The starting design is a 65-residue minibinder against a universal stress family protein from Bordetella. All structures and binding outcomes here are computed predictions, with no affinity measurements behind them.

Target: MLKILVPVDGSDAALRALQDAIDLAKDSRQGGELFLLNVQVPIVSGHAKRFLSQDQIDSYYKAESDEAFERALPLAQASGLTVHSDMRNGQYGDTIVGYAKEKGCTRIVMGTRGLGSVGGLLLGSVAQKVISLSPLPVTLVK

Starting design: SNSSYLTLSFELDGEHKTITIKDEEGDIEEAKEILIKVLEQLLEHDDDLTEESKETLRKFIKMLQ

Predicted structure:
């Protein structure tokens, strides 16, 4: 049974990664499940915190996560596979690996862009962190 | 369509690693460049690598070029 972790952030790259994960799970004789994860990096600026309660901060993260799932969740649900979705606050690489362990994921499929940065150095550093910390196979989809 | 993918499997310090780069446009040279960048990041930023593991990474980078 494949349990495929797909980080999502609302980007086209994340959607391409999700489609690849869907194809992989459907091609598997044992089938597969999808685990969609949105990672929200904690607010580091005190400006927003001055005006918001914890409940408002939590609602803000949820609204941002809902936006990130807007295209991904319908695509995954239309596949007919079992779909799990969650949001976590934390650093991208550590959170992805920790969630994979928590859920018993068997591999990670993620976009080459969009996880905290566009077109740059952060692509390599998030992927490097995931690969360094996890024994799971990693597919990077461009 | 002509998607391309490139998979590298190897051991670093006794732990098995598998990395696949998939390019929807089918550009194998671009997939090689992405994989090289990932391996270079491992070499540069993974402080716990043994010299044997570093040499393994250097060999794969050279092979991909």

The binder's second strand pairs with the target's strand, with backbone hydrogen bonds from binder T18, T20 and K22 to target V138, L140 and K142. Binder K17 hydrogen bonds to the backbone of target I131, S132 and S134, while K22 forms a salt bridge with target D20. The binder's first helix lies alongside: E30 and I34 meet target K142, and Q41 and L42 rest against the target helix around Q128. Each candidate is made from, and compared with, the best design so far, called the template. Mutations are always in the binder.

## Candidate 1

With H to L at position 16, K to Q at position 17 and E to D at position 30, the interface is predicted to bind far worse. No reliable pose emerges. Binder H16 only grazes target P135 in the template, but K17 bonds to the target backbone and E30 pairs with target K142. Uncharged glutamine and shorter aspartate may fail to sustain those interactions. The template stays.

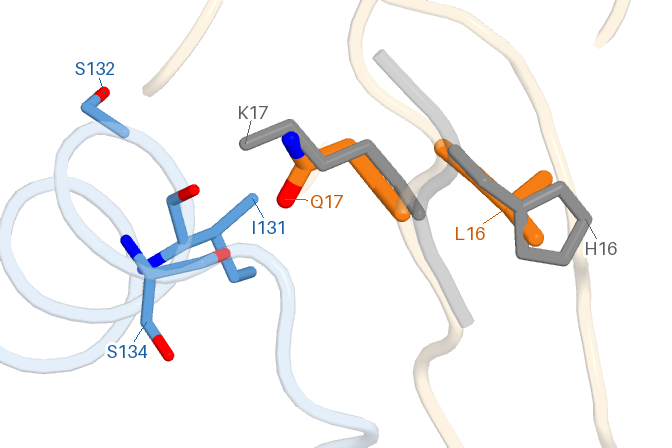
K to Q at position 17 and H to L at position 16 near target I131, S132 and S134, with old side chains gray, new ones orange and target residues blue. In every panel, a dashed line is a polar contact in that particular model; the text goes by what most predictions agree on, which may be fewer bonds.

## Candidate 2

On changing T to V at position 18, I to V at position 21 and V to A at position 38, predicted engagement of the target intensifies. Binder V18 keeps the strand pairing and lies against target P137, a nonpolar ring that plausibly suits valine. V21 still meets target L140, and A38 settles against target I131. Binder K37 and Q41 gain contacts with target L123 and S132, respectively, while E15 and D46 lose theirs. Smaller side chains may let the helix sit closer, though no mutation can be credited alone. This becomes the template.

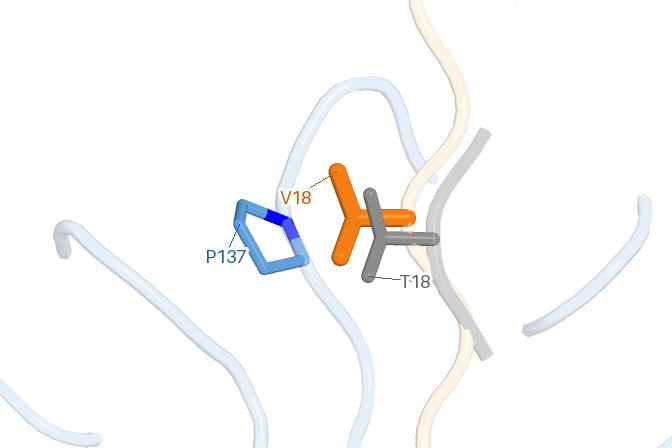
T to V at position 18 beside target P137.

## Candidate 3

Consider D to Q at position 46, which tends to leave predicted binding about the same. The longer glutamine reaches from a binder loop to the backbone of target S132, where aspartate has no lasting contact. A peripheral hydrogen bond may gain little over bonding to water. The mutation is not kept.

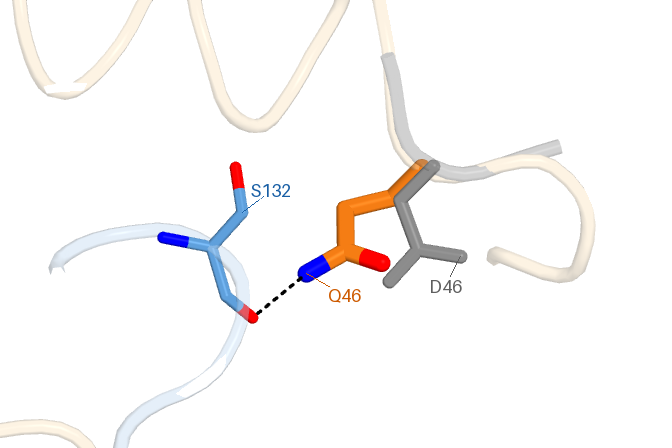
D to Q at position 46 near target S132.

## Candidate 4

From what the model says, Q to D at position 41 with L to V at position 42 likely diminishes binding greatly. The complex has no dependable pose. In the template, binder Q41 contacts target Q128 and S132, and L42 covers target I131. Both replacements are shorter and may leave the target helix poorly covered. Neither is kept.

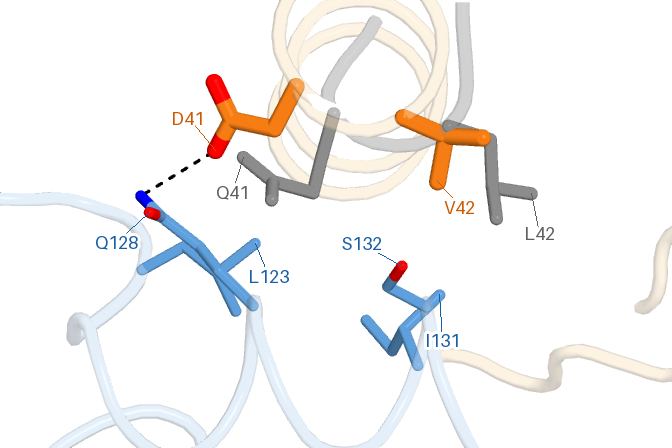
Q to D at position 41 and L to V at position 42 near target Q128, I131 and S132.

## Candidate 5

Upon E to S at position 15 and Q to L at position 41, the complex is predicted to form less readily. Binder S15 gives up an already faint contact. L41 still meets target Q128 but cannot hydrogen bond to S132, and binder A38 loses its packing against target I131. The missing polar group may contribute to the decline. The template stays.

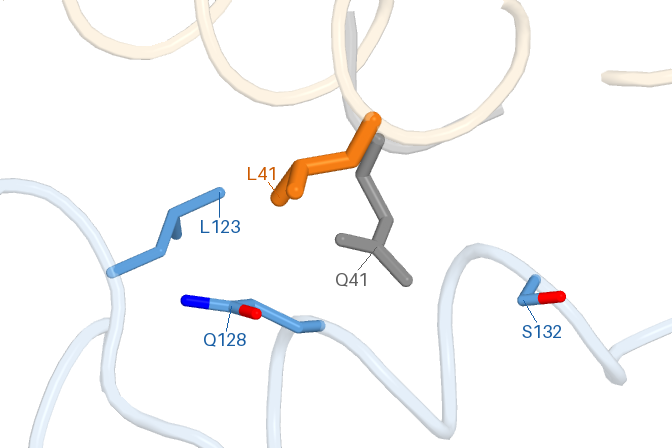
Q to L at position 41 near target L123, Q128 and S132.

## Candidate 6

For the variant with E to D at position 15 and E to F at positions 30 and 33, the modelled interface binds far worse. Its placement is uncertain. Binder E15 and E33 are marginal contacts in the template, whereas E30 forms a salt bridge with target K142. Phenylalanine removes that charge pairing, and the added rings may crowd the helix. All are discarded.

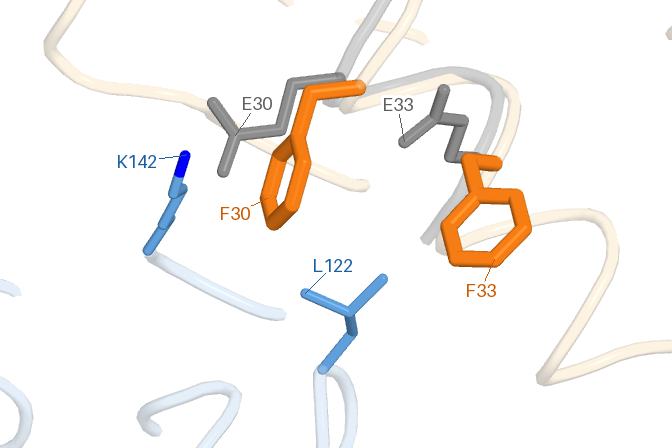
E to F at positions 30 and 33 near target L122 and K142.

## Candidate 7

With L to S at position 42, predicted engagement wanes sharply. No trustworthy pose remains. This lone mutation shows that binder L42 matters, presumably because small, polar serine cannot replace its hydrophobic packing against target I131. Leucine stays.

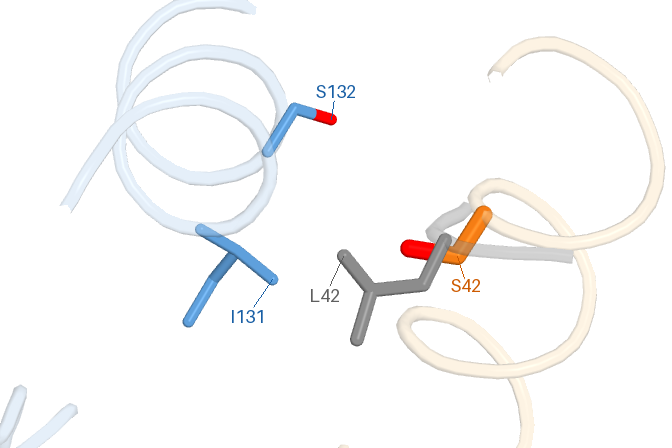
L to S at position 42, laid onto the earlier design's pose, near target I131 and S132.

## Candidate 8

Consider K to Y at position 17 with E to L at position 24, which tends to worsen predicted binding greatly. The model finds no convincing pose. Leucine removes a potential repulsion between binder E24 and target D20, but tyrosine removes the K17 amine, which is well suited to backbone carbonyls at the end of a target helix. That loss may dominate. The template stays.

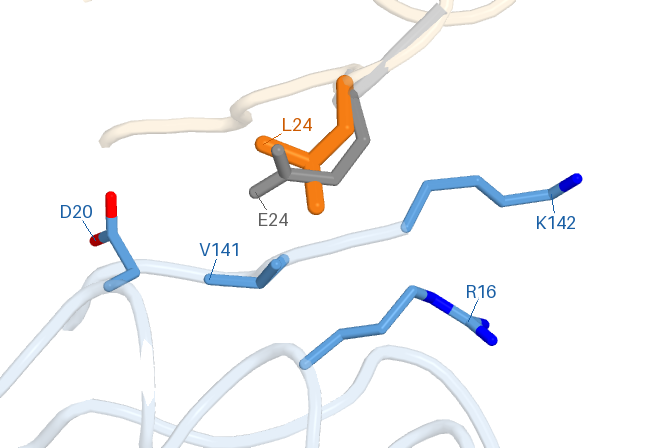
E to L at position 24 near target R16, D20, V141 and K142.

## Candidate 9

According to the model, E to A at position 33 with H to N at position 45 likely enhances binding. Binder A33 only brushes target L122, as glutamate does, and N45 lightly touches target Q128. Binder E24 and L42 gain packing against target R16 and S132, respectively, while A38 loses its packing and Q41 its hydrogen bond. Removing a charge beside nonpolar L122 may help, but the contacts offer no clear explanation. This becomes the template.

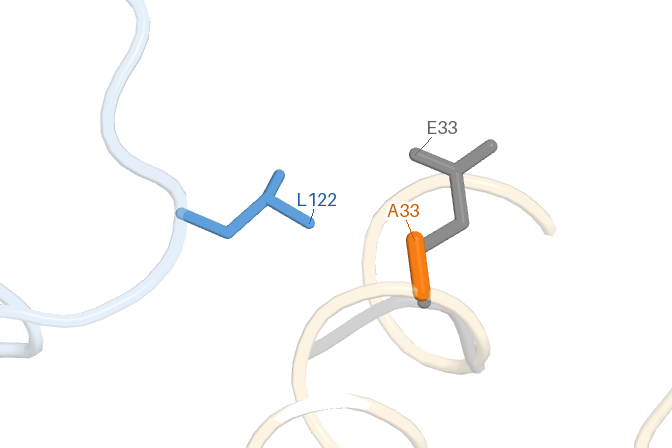
E to A at position 33 beside target L122.

## Candidate 10

Upon V to I at position 21 and Q to Y at position 41, the modelled complex forms about as readily. Binder I21 meets target L140 as valine does, and Y41 extends the contact from target Q128 to S132. The effects may both be small, or may cancel. Neither mutation is kept.

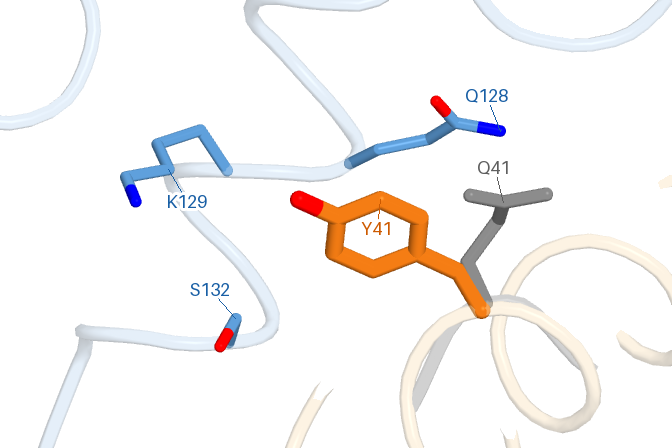
Q to Y at position 41 near target Q128, K129 and S132.

## Candidate 11

With I to L at position 34 and L to W at position 42, the interface is expected to bind far worse. Binder L34 keeps target T112 and K142 but loses L122, as does binder K37. W42 meets the same target residues as leucine, and binder Q41 now reaches target L123. Altered shape at 34 or extra bulk at 42 may shift the helix unfavorably. The template stays.

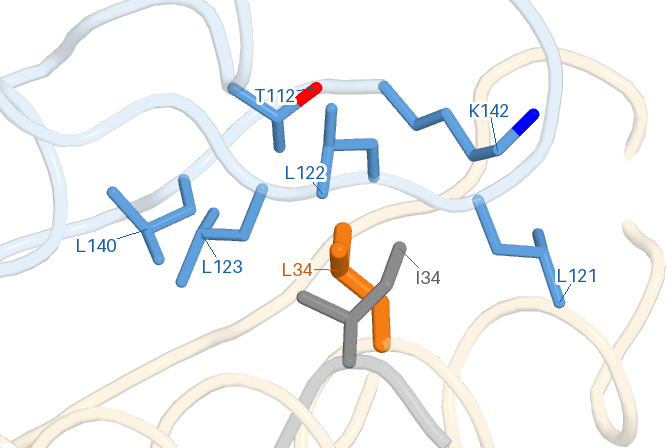
I to L at position 34 near target T112, L122 and K142.

## Candidate 12

On changing L to F at position 8, K to A at position 37 and A to I at position 38, computed engagement wanes sharply. Position 8 makes no lasting target contact with either residue. Alanine loses the packing of binder K37 against target L122 and L123. Binder I38 gains target I131 and L140, but I34 loses target T112. Lysine's long hydrocarbon stem may be useful here, and bulk at 38 may wedge the helix outward. All are discarded.

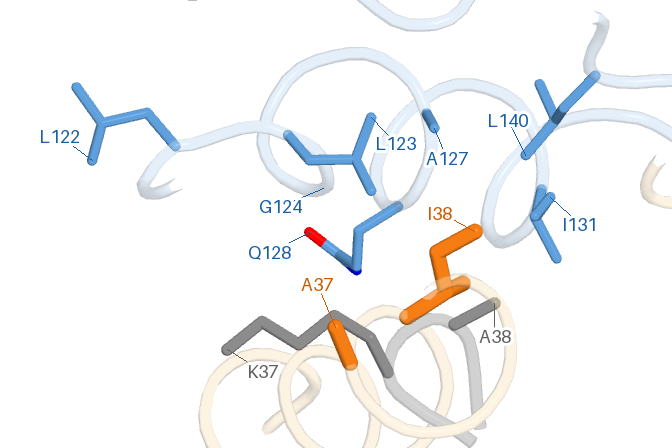
A to I at position 38 and K to A at position 37 near target L122, L123, I131 and L140.

## Candidate 13

Consider V to F at position 18 with I to L at position 34, which tends to worsen modelled binding greatly. No reliable pose is found. Phenylalanine may fit poorly against target P137, and leucine may disturb the packing of binder I34 among target T112, L122 and K142. Leucine at 34 also appears in candidate 11, but is not tested alone. The template stays.

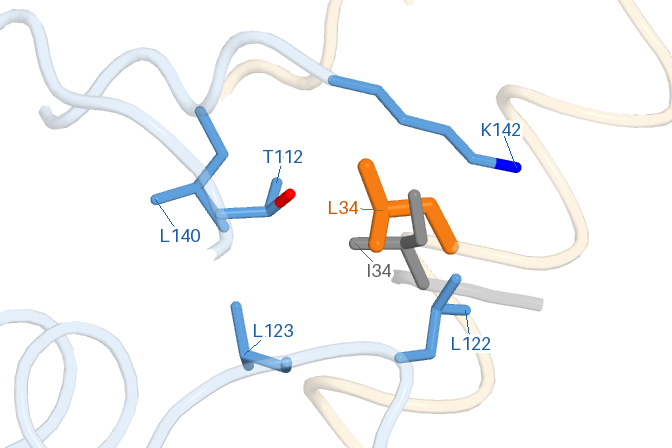
I to L at position 34 near target T112, L122, L140 and K142.

## Candidate 14

From what the model says, combining V to T at position 18, V to I at position 21 and Q to K at position 41 likely diminishes binding greatly. These binder residues keep their contacts with target P137, V138, L140 and Q128, so the contacts do not explain the drop. Threonine's polarity, or lysine's charge near target K129, could contribute. None is kept.

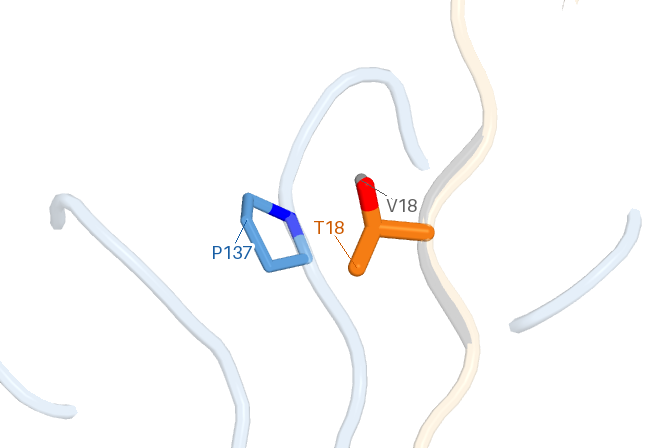
V to T at position 18 beside target P137.

## Candidate 15

Upon Y to R at position 5 and Q to Y at position 41, the complex is predicted to form more readily. Binder R5 adds a salt bridge from the first strand to target D20, and Y41 spreads its ring across target Q128 and S132, although binder K37 loses target L122. Since tyrosine brings no net gain in candidate 10, arginine may be responsible, but that candidate also changes position 21. This becomes the template.

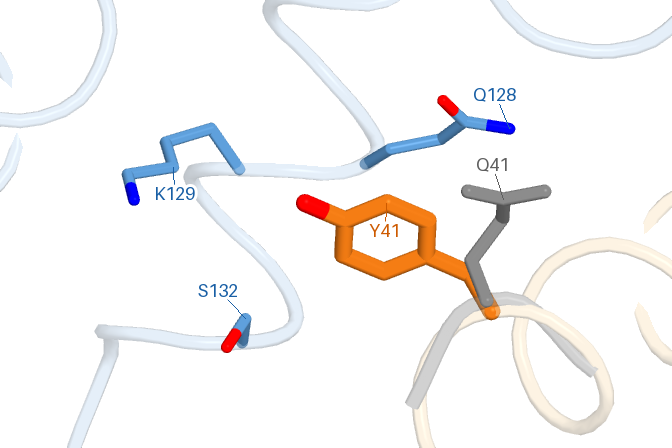
Q to Y at position 41 beside target Q128, K129 and S132.

## Candidate 16

For the variant with I to Q at position 19 and K to Y at position 22, the predicted interface binds far worse. Its pose is unresolved. Glutamine puts a polar group where binder I19 packs against target I131. Tyrosine removes the salt bridge from binder K22 to target D20 and adds a bulky ring to the paired strand. Either could be responsible, and neither is kept.

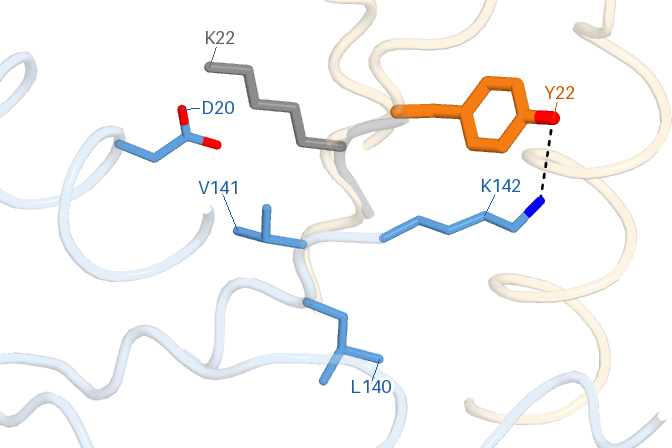
K to Y at position 22 near target D20, L140, V141 and K142.

## Candidate 17

With I to Y at position 19 and A to D at position 33, modelled engagement wanes sharply. Binder Y19 still meets target I131 and hydrogen bonds to its backbone, but binder K17 loses its bonds to target I131 and S132, and binder D23 loses target K142. Tyrosine may displace the lysine, while D33 returns a charge to the edge of target L122. The template stays.

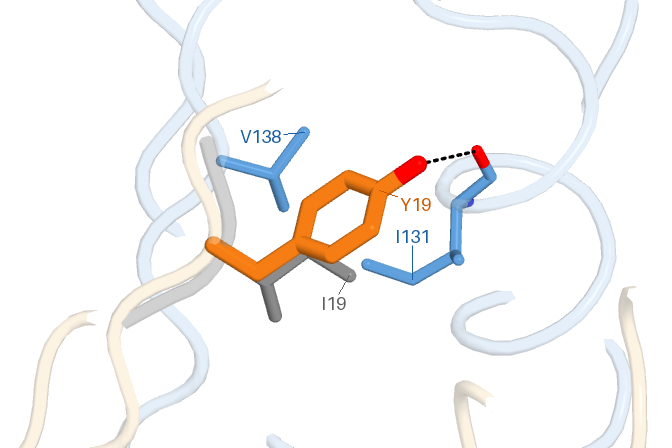
I to Y at position 19 near target I131 and V138.

## Candidate 18

Consider K to I at position 17, E to L at position 30 and Y to M at position 41, which together tend to worsen predicted binding greatly. There is no dependable pose. The nonpolar replacements cannot reproduce the hydrogen bonds of binder K17 or the salt bridge from E30 to target K142, and methionine lacks the ring that covers target Q128 and S132. All are discarded.

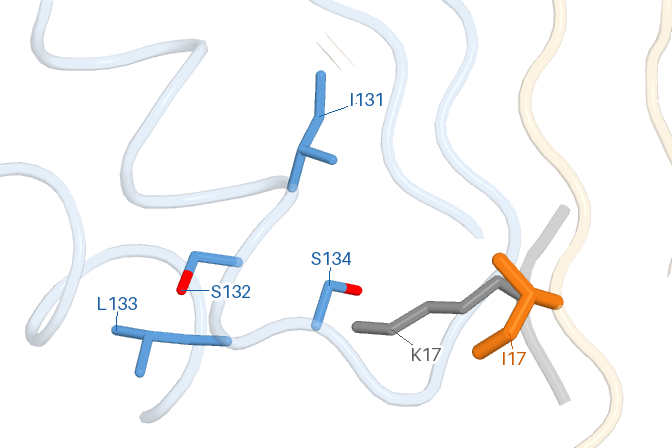
K to I at position 17 near target I131, S132 and S134.

## Candidate 19

According to the model, K to I at position 22 likely enhances binding. Binder I22 keeps the backbone bonds to target L140 and K142 and now packs against T139 and V141. The salt bridges from binder positions 22 and 5 to target D20 disappear, as does binder E24's contact with target R16. Isoleucine's β-branched shape favors strands, and its packing apparently outweighs those charge pairs. The mutation is kept.

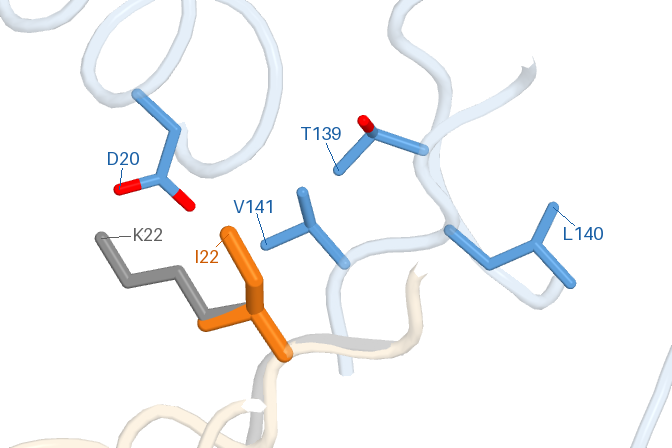
K to I at position 22 near target D20, T139, L140 and V141.

## What the predictions favor

Candidate 19 is the best design overall, with a confidently modelled interface and far better predicted binding than the start. It carries R5, V18, V21, I22, A33, A38, Y41 and N45.

Final design: SNSSRLTLSFELDGEHKVITVIDEEGDIEEAKAILIKALEYLLENDDDLTEESKETLRKFIKMLQ

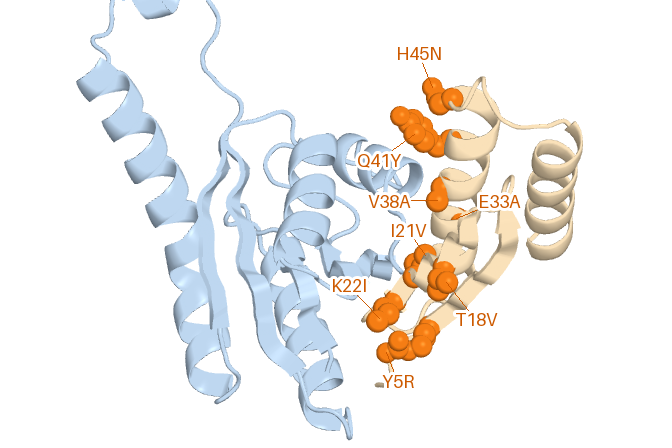
The whole final complex, with the target pale blue, the binder pale orange and side chains that differ from the start as orange spheres.

The predictions favor a binder strand paired with target V138 to K142, carrying compact, β-branched nonpolar side chains: V18 against P137, I19 against I131, V21 against L140, and I22 against T139 and V141. They favor K17 beside the target backbone at I131, S132 and S134. Salt bridges to target D20 appear dispensable.

On the binder helix, they favor L42 against target I131, I34 and K37 by the L122 and L123 loop, E30 near K142, and small residues at 33 and 38. Tyrosine at 41 suits target Q128 and S132, though its own benefit is unproven.

The clearest thing to avoid is a small polar residue at 42. Replacing K17 or E30, placing aromatic rings at 18, 19 or 42, and putting charge at 41 also accompany large predicted losses, although always alongside other mutations.